Engineer: The target is a bacterial DUF4286 domain-containing protein: MKFTYVVLTNPTSPEVEDEYNRWYEEQHIPDVLRVPGVESAQRFRLTEQQRGAGPYPYKYLALYSCDAAEPDVVTNGIQERYNTPDMPISPALHADRYANYFEPITEIVSRSE

The starting design is an 80-residue minibinder: MTTREQFRFHFDRLVAVQERAAGDPEGERRVEELMRRWFREKFAYRRAAREAGSEEGVADRLSPEYVAELLELFREFEAQ

Folding the sequences together gives this model.
């Protein structure tokens, strides 16, 4: 089945933000992509312009496209690797995060021509 | 032990010490510092290997000074 793993995170402080992004891009993304059922990844940063005043508790978003028999295949695969040599976690990653799994309830709907 | 094997070995021990240092603010600070350095050393190793075209040209990337600090930390917390 297809589903999306949605992760919202922060660096622990502005002083380590470059370190956090380097770890995320060079170490973490490749490690997560090695988990069975994870097919692709893309990272995003919160844009400066938003419709509301906030608060905005997370500055960074990662979206992982997954295909597995069930979401627990990915959840367990990450859990067994997390903070081991197979998926080292930088101290620059803030402990407070949002990490949840979403199933599609529509097809991808594109703009009509 | 290859440099890659050394990085994996020391990371596992750093995580174990991190657990034992929980609740000790000075121990937590030392572990955090050495964990952050682990990543800096690893990225420097990857860059050097890419520039050299092989890992053979960058053997023993972990500095003796860093390894000495790791071993001292491990000795202090693993004996507990």
């Amino acid at each position: 089945m297809k589903f999306t793993y949605v992760v919202l995170t922060n660096p622990t402080s502005p002083e380590v933000e470059d370190e956090y992004n380097r770890w995320y891009e060079e170490q973490h993304i490749p490690d997560v992509l090695r988990v069975p059922g994870v097919e692709s990844a893309q990272r995003f940063r919160l844009t400066e312009q938003q419709r509301g005043a906030g608060p905005y508790p997370y500055k960074y978003l990662a979206l992982y496209s997954c295909d597995a028999a069930e979401p627990d295949v990915v959840t367990n695969g990450i859990q067994e690797r997390y903070n081991t040599p197979d998926m080292p976690i930088s101290p620059a990653l803030h402990a407070d995060r949002y990490a949840n799994y979403f199933e599609p309830i529509t097809e991808i709907v594109s703009r009509s021509e | 032990m290859t440099t890659r094997e050394q990085f994996r070995f020391h990371f596992d021990r750093l995580v174990a010490v991190q657990e034992r240092a929980a609740g000790d603010p000075e121990g937590e600070r030392r572990v955090e510092e050495l964990m952050r350095r682990w990543f800096r050393e690893k990225f420097a190793y990857r860059r050097a290997a890419r520039e050299a075209g092989s890992e053979e040209g960058v053997a023993d990337r972990l500095s003796p000074e860093y390894v000495a600090e790791l071993l001292e930390l491990f000795r202090e917390f693993e004996a507990q």

Where do they meet?

Analyst: The binder's first helix lies against a target loop that includes Asn83, Pro85 and Asp86. Its second helix covers the same loop from Pro88 to Pro91 and reaches a helical patch of the target formed by Glu19, Arg22, Trp23, Glu26 and Gln27. All structures and shifts in binding here are computed predictions, not observations.

Engineer: How does the first trial, Met35Tyr in the binder's second helix, fare?

Analyst: It ranks worse than the start. Tyrosine rests against target Pro91 as methionine does, but binder Arg36 loses its own contact with that proline. The bulkier ring may crowd its neighbour.

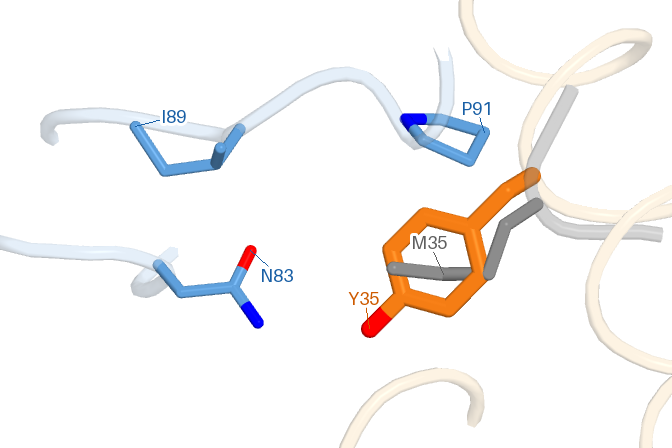
Met35Tyr is shown with the old side chain gray, the new one orange, and target Asn83, Ile89 and Pro91 blue. In every panel, a dashed line is a polar contact in that particular model; the description keeps to bonds found in a majority of the models.

Engineer: What about Glu32Lys, a turn earlier?

Analyst: That ranks far lower. The glutamate lies against target Pro91, while the lysine variant cannot be placed reliably on the target, so the cause is unclear.

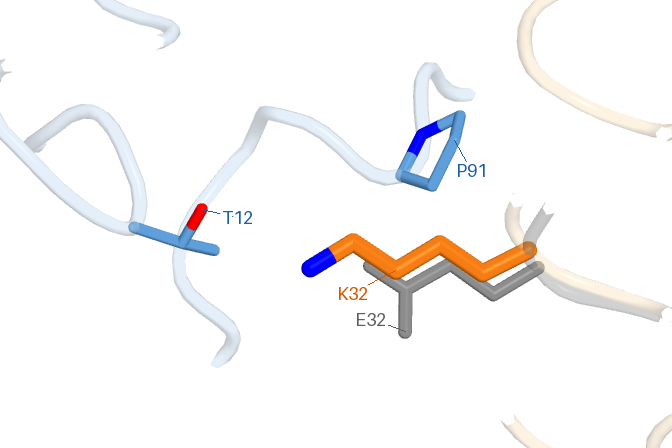
Glu32Lys is shown with target Thr12 and Pro91.

Engineer: And Phe39Ile, in the same helix?

Analyst: It is expected to be a far weaker binder. The phenylalanine bridges target Trp23 and the loop from Pro88 to Pro91. No dependable arrangement emerges with isoleucine, whose shorter, branched side chain probably cannot span that gap.

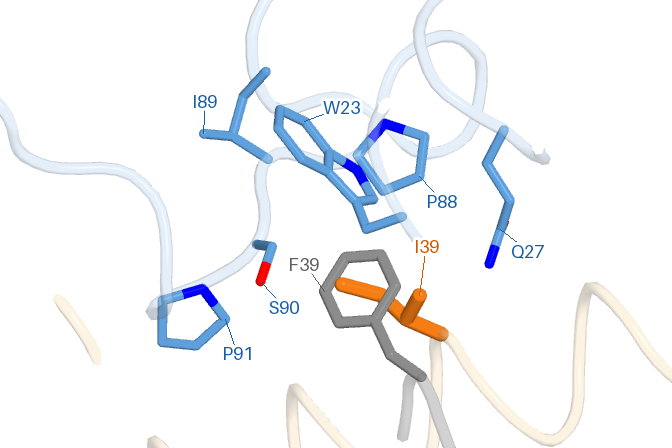
Phe39Ile appears among target Trp23, Gln27 and Pro88 through Pro91.

Engineer: What does Phe11Ser do in the first helix?

Analyst: The design ranks lower. The phenylalanine covers target Asn83, Thr84, Pro85 and Pro88, whereas serine touches only Asn83, and the binder sits differently. Losing a broad nonpolar face against the prolines is the likely cost.

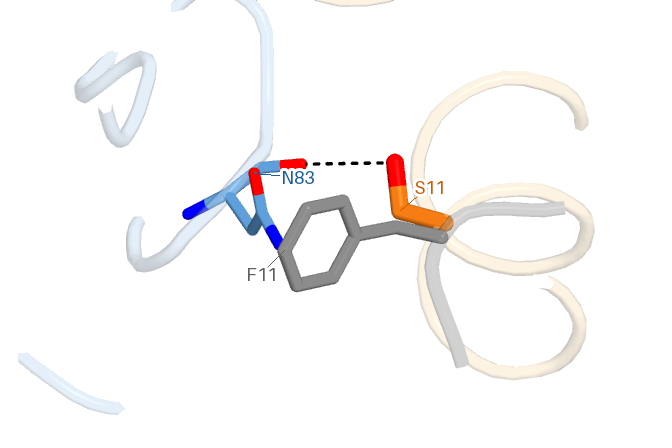
Phe11Ser is shown by target Asn83, with the old binder laid onto the new pose.

Engineer: How about Glu65Asp, in the third helix?

Analyst: It ranks better and becomes the running best. Neither acidic side chain makes lasting contact with the target, so the contacts do not explain the gain.

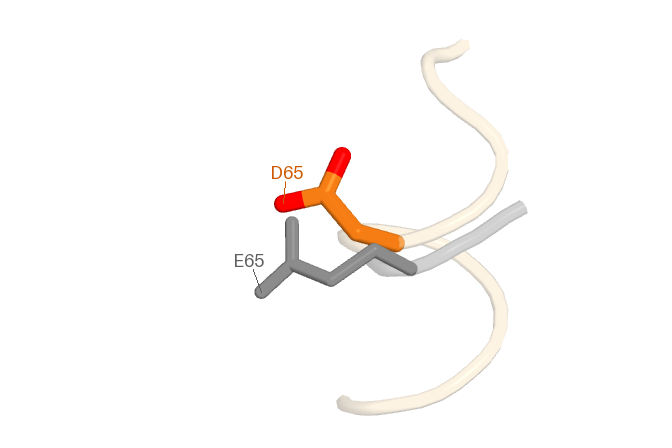
Glu65Asp is shown with no target residue close enough to draw.

Engineer: With Asp65 carried forward, what comes of Phe11Asn?

Analyst: It ranks far worse. The ring that covers the target loop is gone, and the variant's placement is uncertain. As with serine, a small polar group seems a poor partner for target Pro85 and Pro88.

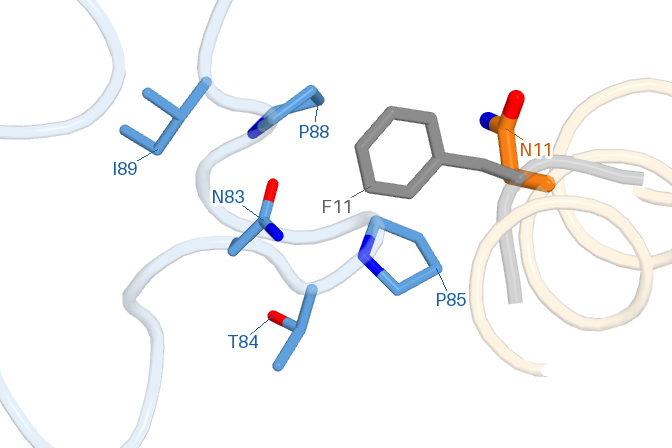
Phe11Asn is laid onto the earlier design's pose, beside target Asn83, Thr84, Pro85, Pro88 and Ile89.

Engineer: And Arg36Asp, in the second helix?

Analyst: A weaker binder is expected. Arginine forms a salt bridge with target Glu19 and leans on Pro91, while aspartate puts a negative charge near Glu19, which probably repels it. Binder Val15 gains a contact with target Asn83 and binder Gln18 a hydrogen bond to it, apparently too little to compensate.

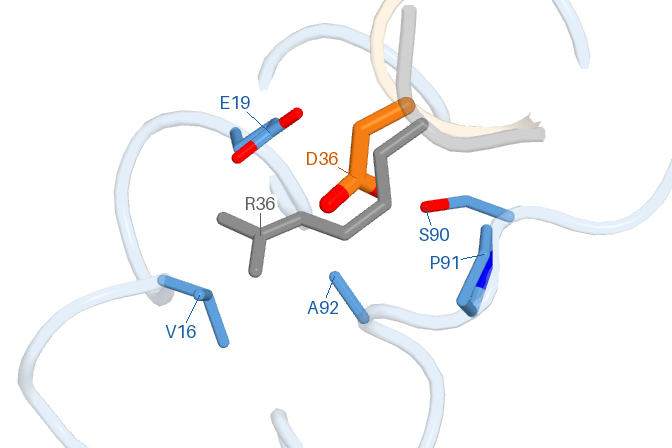
Arg36Asp is shown with target Val16, Glu19, Ser90, Pro91 and Ala92.

Engineer: What happens with Arg8Tyr, in the first helix?

Analyst: It ranks about the same and is not kept. Tyrosine retains the contact with target Pro85 but gives up the salt bridge to Asp86, and binder Arg46 loses its hydrogen bond to target Gln27. Those polar links appear dispensable here, unless the ring makes up for them.

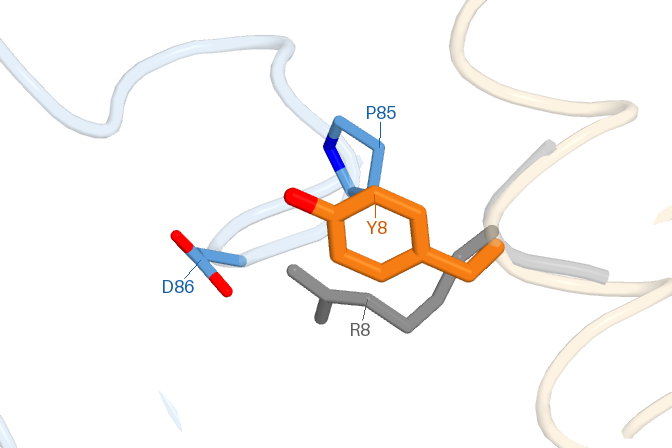
Arg8Tyr appears beside target Pro85 and Asp86.

Engineer: How does Phe39Ile fare now that the binder carries Asp65?

Analyst: Again it ranks far lower. Isoleucine touches target Trp23 and Ser90, and its backbone hydrogen-bonds to Gln27, but it misses Pro88, Ile89 and Pro91. Binder Phe43 also leaves target Arg22 and Trp23, and binder Arg46 loses its hydrogen bond to the backbone of target Glu26. This suggests that Phe39 helps seat the rest of its helix.

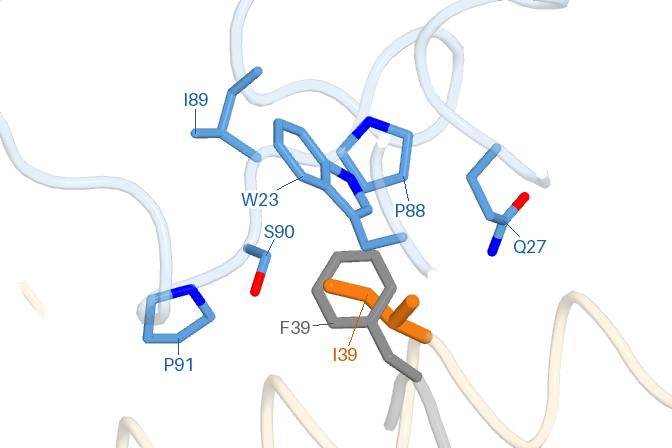
Phe39Ile is drawn with target Trp23, Gln27 and Pro88 through Pro91.

Engineer: And Phe39Trp?

Analyst: That ranks worse. Tryptophan keeps most of the phenylalanine's partners and adds target Gln27, but loses Pro91. Binder Glu32 also parts from that proline, and binder Phe43 from Gln27. The spot seems to suit an aromatic ring of phenylalanine's size.

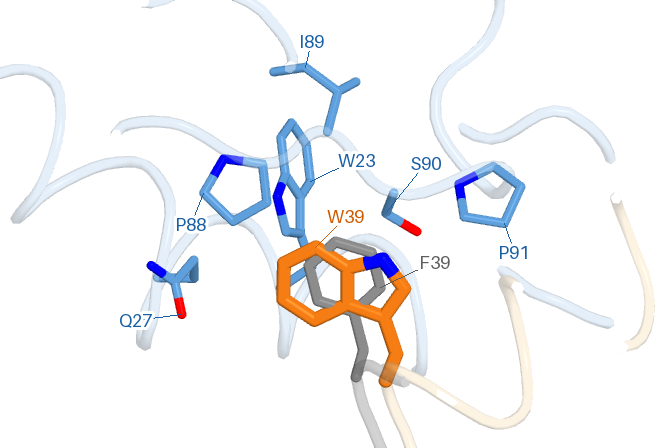
Phe39Trp is shown among target Trp23, Gln27 and Pro88 through Pro91.

Engineer: What of Trp38Leu, next door?

Analyst: It is expected to be a much weaker binder. The tryptophan sits against target Pro88, and the leucine variant has no trustworthy placement. Proline rings often stack well on aromatic faces, which may be what leucine fails to supply.

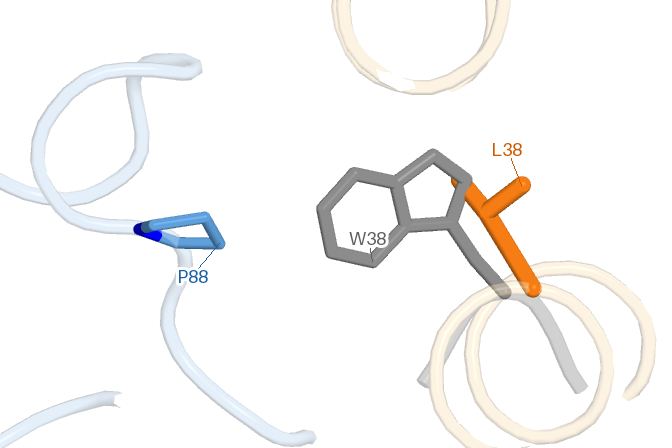
Trp38Leu is laid onto the earlier design's pose, next to target Pro88.

Engineer: How does Asp12Thr do, in the first helix?

Analyst: It ranks higher and joins Glu65Asp in the running best. Aspartate rests on target Pro85, while threonine only grazes it, so added packing is not the explanation. Removing a negative charge near a loop bearing target Asp86 might help, but that is conjecture.

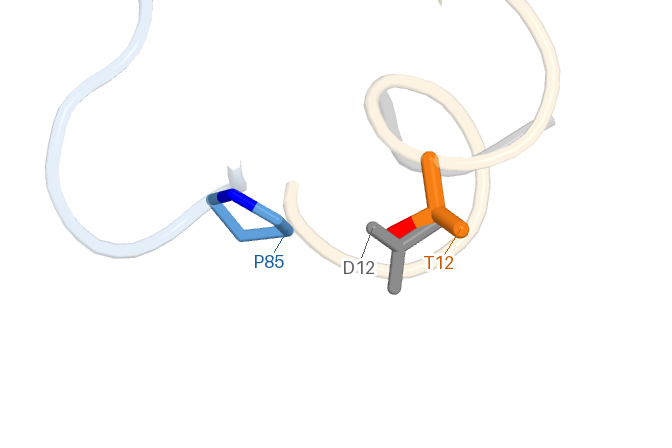
Asp12Thr is shown beside target Pro85.

Engineer: On that design, what about Phe11Trp?

Analyst: It is expected to be a stronger binder, and the change is kept. Tryptophan preserves the contacts with target Asn83, Thr84, Pro85 and Pro88, reaches Ile89, and hydrogen-bonds to both the backbone and side chain of Asn83. Binder Phe39 also gains contact with target Gln27. A wider ring with an NH donor plausibly suits this mix of prolines and polar groups.

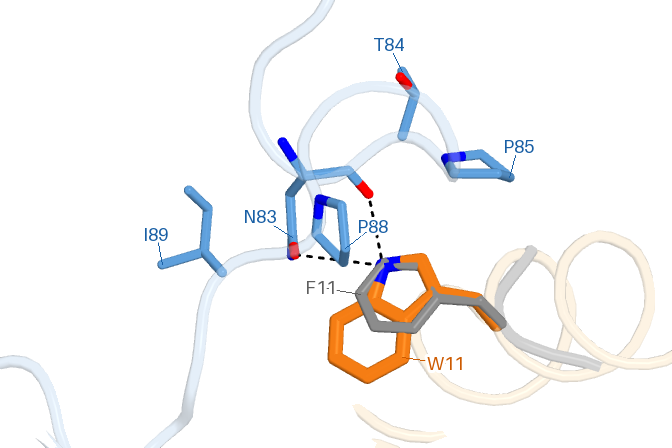
Phe11Trp appears with target Asn83, Thr84, Pro85, Pro88 and Ile89.

Engineer: And Trp11Met from there?

Analyst: It ranks lower, so tryptophan stays. Methionine touches only target Pro85 and Pro88, without the hydrogen bonds. Binder Val15 now meets target Asn83 and binder Gln18 hydrogen-bonds to it, yet a flexible nonpolar chain seems unable to replace the ring.

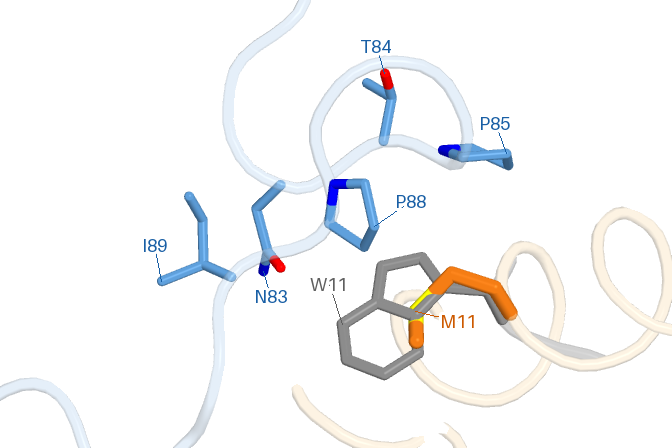
Trp11Met is drawn with target Asn83, Thr84, Pro85, Pro88 and Ile89.

Engineer: What does Ala79Ser do, near the binder's C-terminus?

Analyst: The ranking is essentially unchanged, and alanine stays. Neither residue engages the target consistently from this loop position.

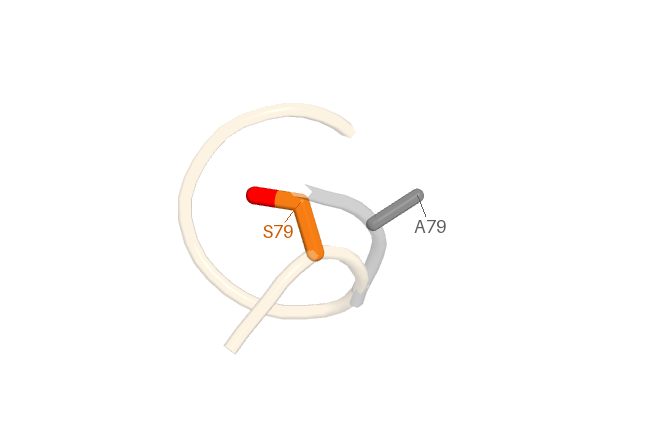
Ala79Ser is shown with no target residue within drawing range.

Engineer: And Glu32Arg, in the second helix?

Analyst: It ranks about level with the running best and is not adopted. Arginine lies against target Pro91 just as glutamate does. Positive charge alone is therefore unlikely to explain the lysine result, although that trial uses the starting design.

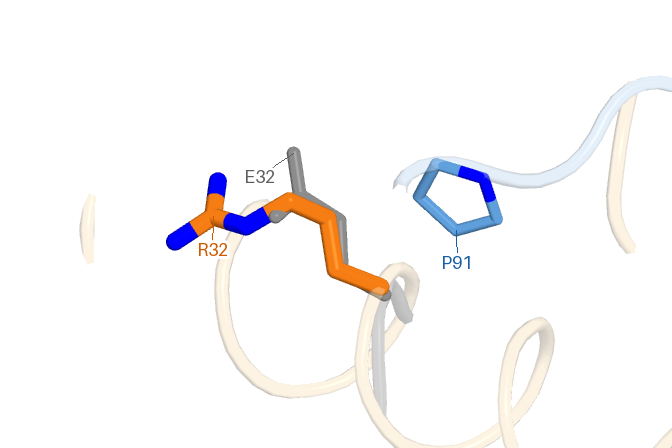
Glu32Arg appears beside target Pro91.

Engineer: Which design is best overall?

Analyst: The one carrying Phe11Trp/Asp12Thr/Glu65Asp, which ranks far better than the start and has a confidently predicted interface. Its sequence is: MTTREQFRFHWTRLVAVQERAAGDPEGERRVEELMRRWFREKFAYRRAAREAGSEEGVADRLSPDYVAELLELFREFEAQ

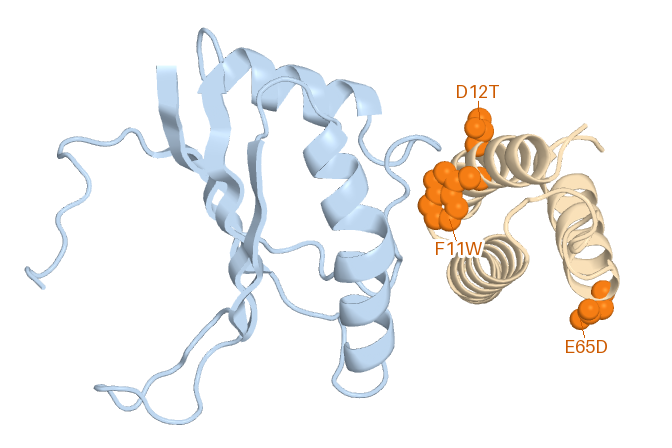
The whole complex shows the target in pale blue, the binder in pale orange, and Phe11Trp/Asp12Thr/Glu65Asp as orange spheres.

Engineer: So what does this target want from a binder?

Analyst: The predictions favor aromatic faces against its proline-rich loop. On the binder, that means tryptophan at 11 to cover the loop and hydrogen-bond to target Asn83, tryptophan at 38 over target Pro88, and phenylalanine at 39 between the loop and target Trp23. They also favor arginine at 36, opposite target Glu19. Binder Lys42, Phe43 and Arg46 complete the modelled interface along the target's helical patch, though no trial varies them.

Threonine at binder position 12 and aspartate at 65 are preferred for reasons the contacts leave open, while 8 tolerates tyrosine and 32 arginine. The predictions argue against small polar residues or methionine at 11, lysine at 32, tyrosine at 35, aspartate at 36, leucine at 38, and either isoleucine or the larger tryptophan at 39.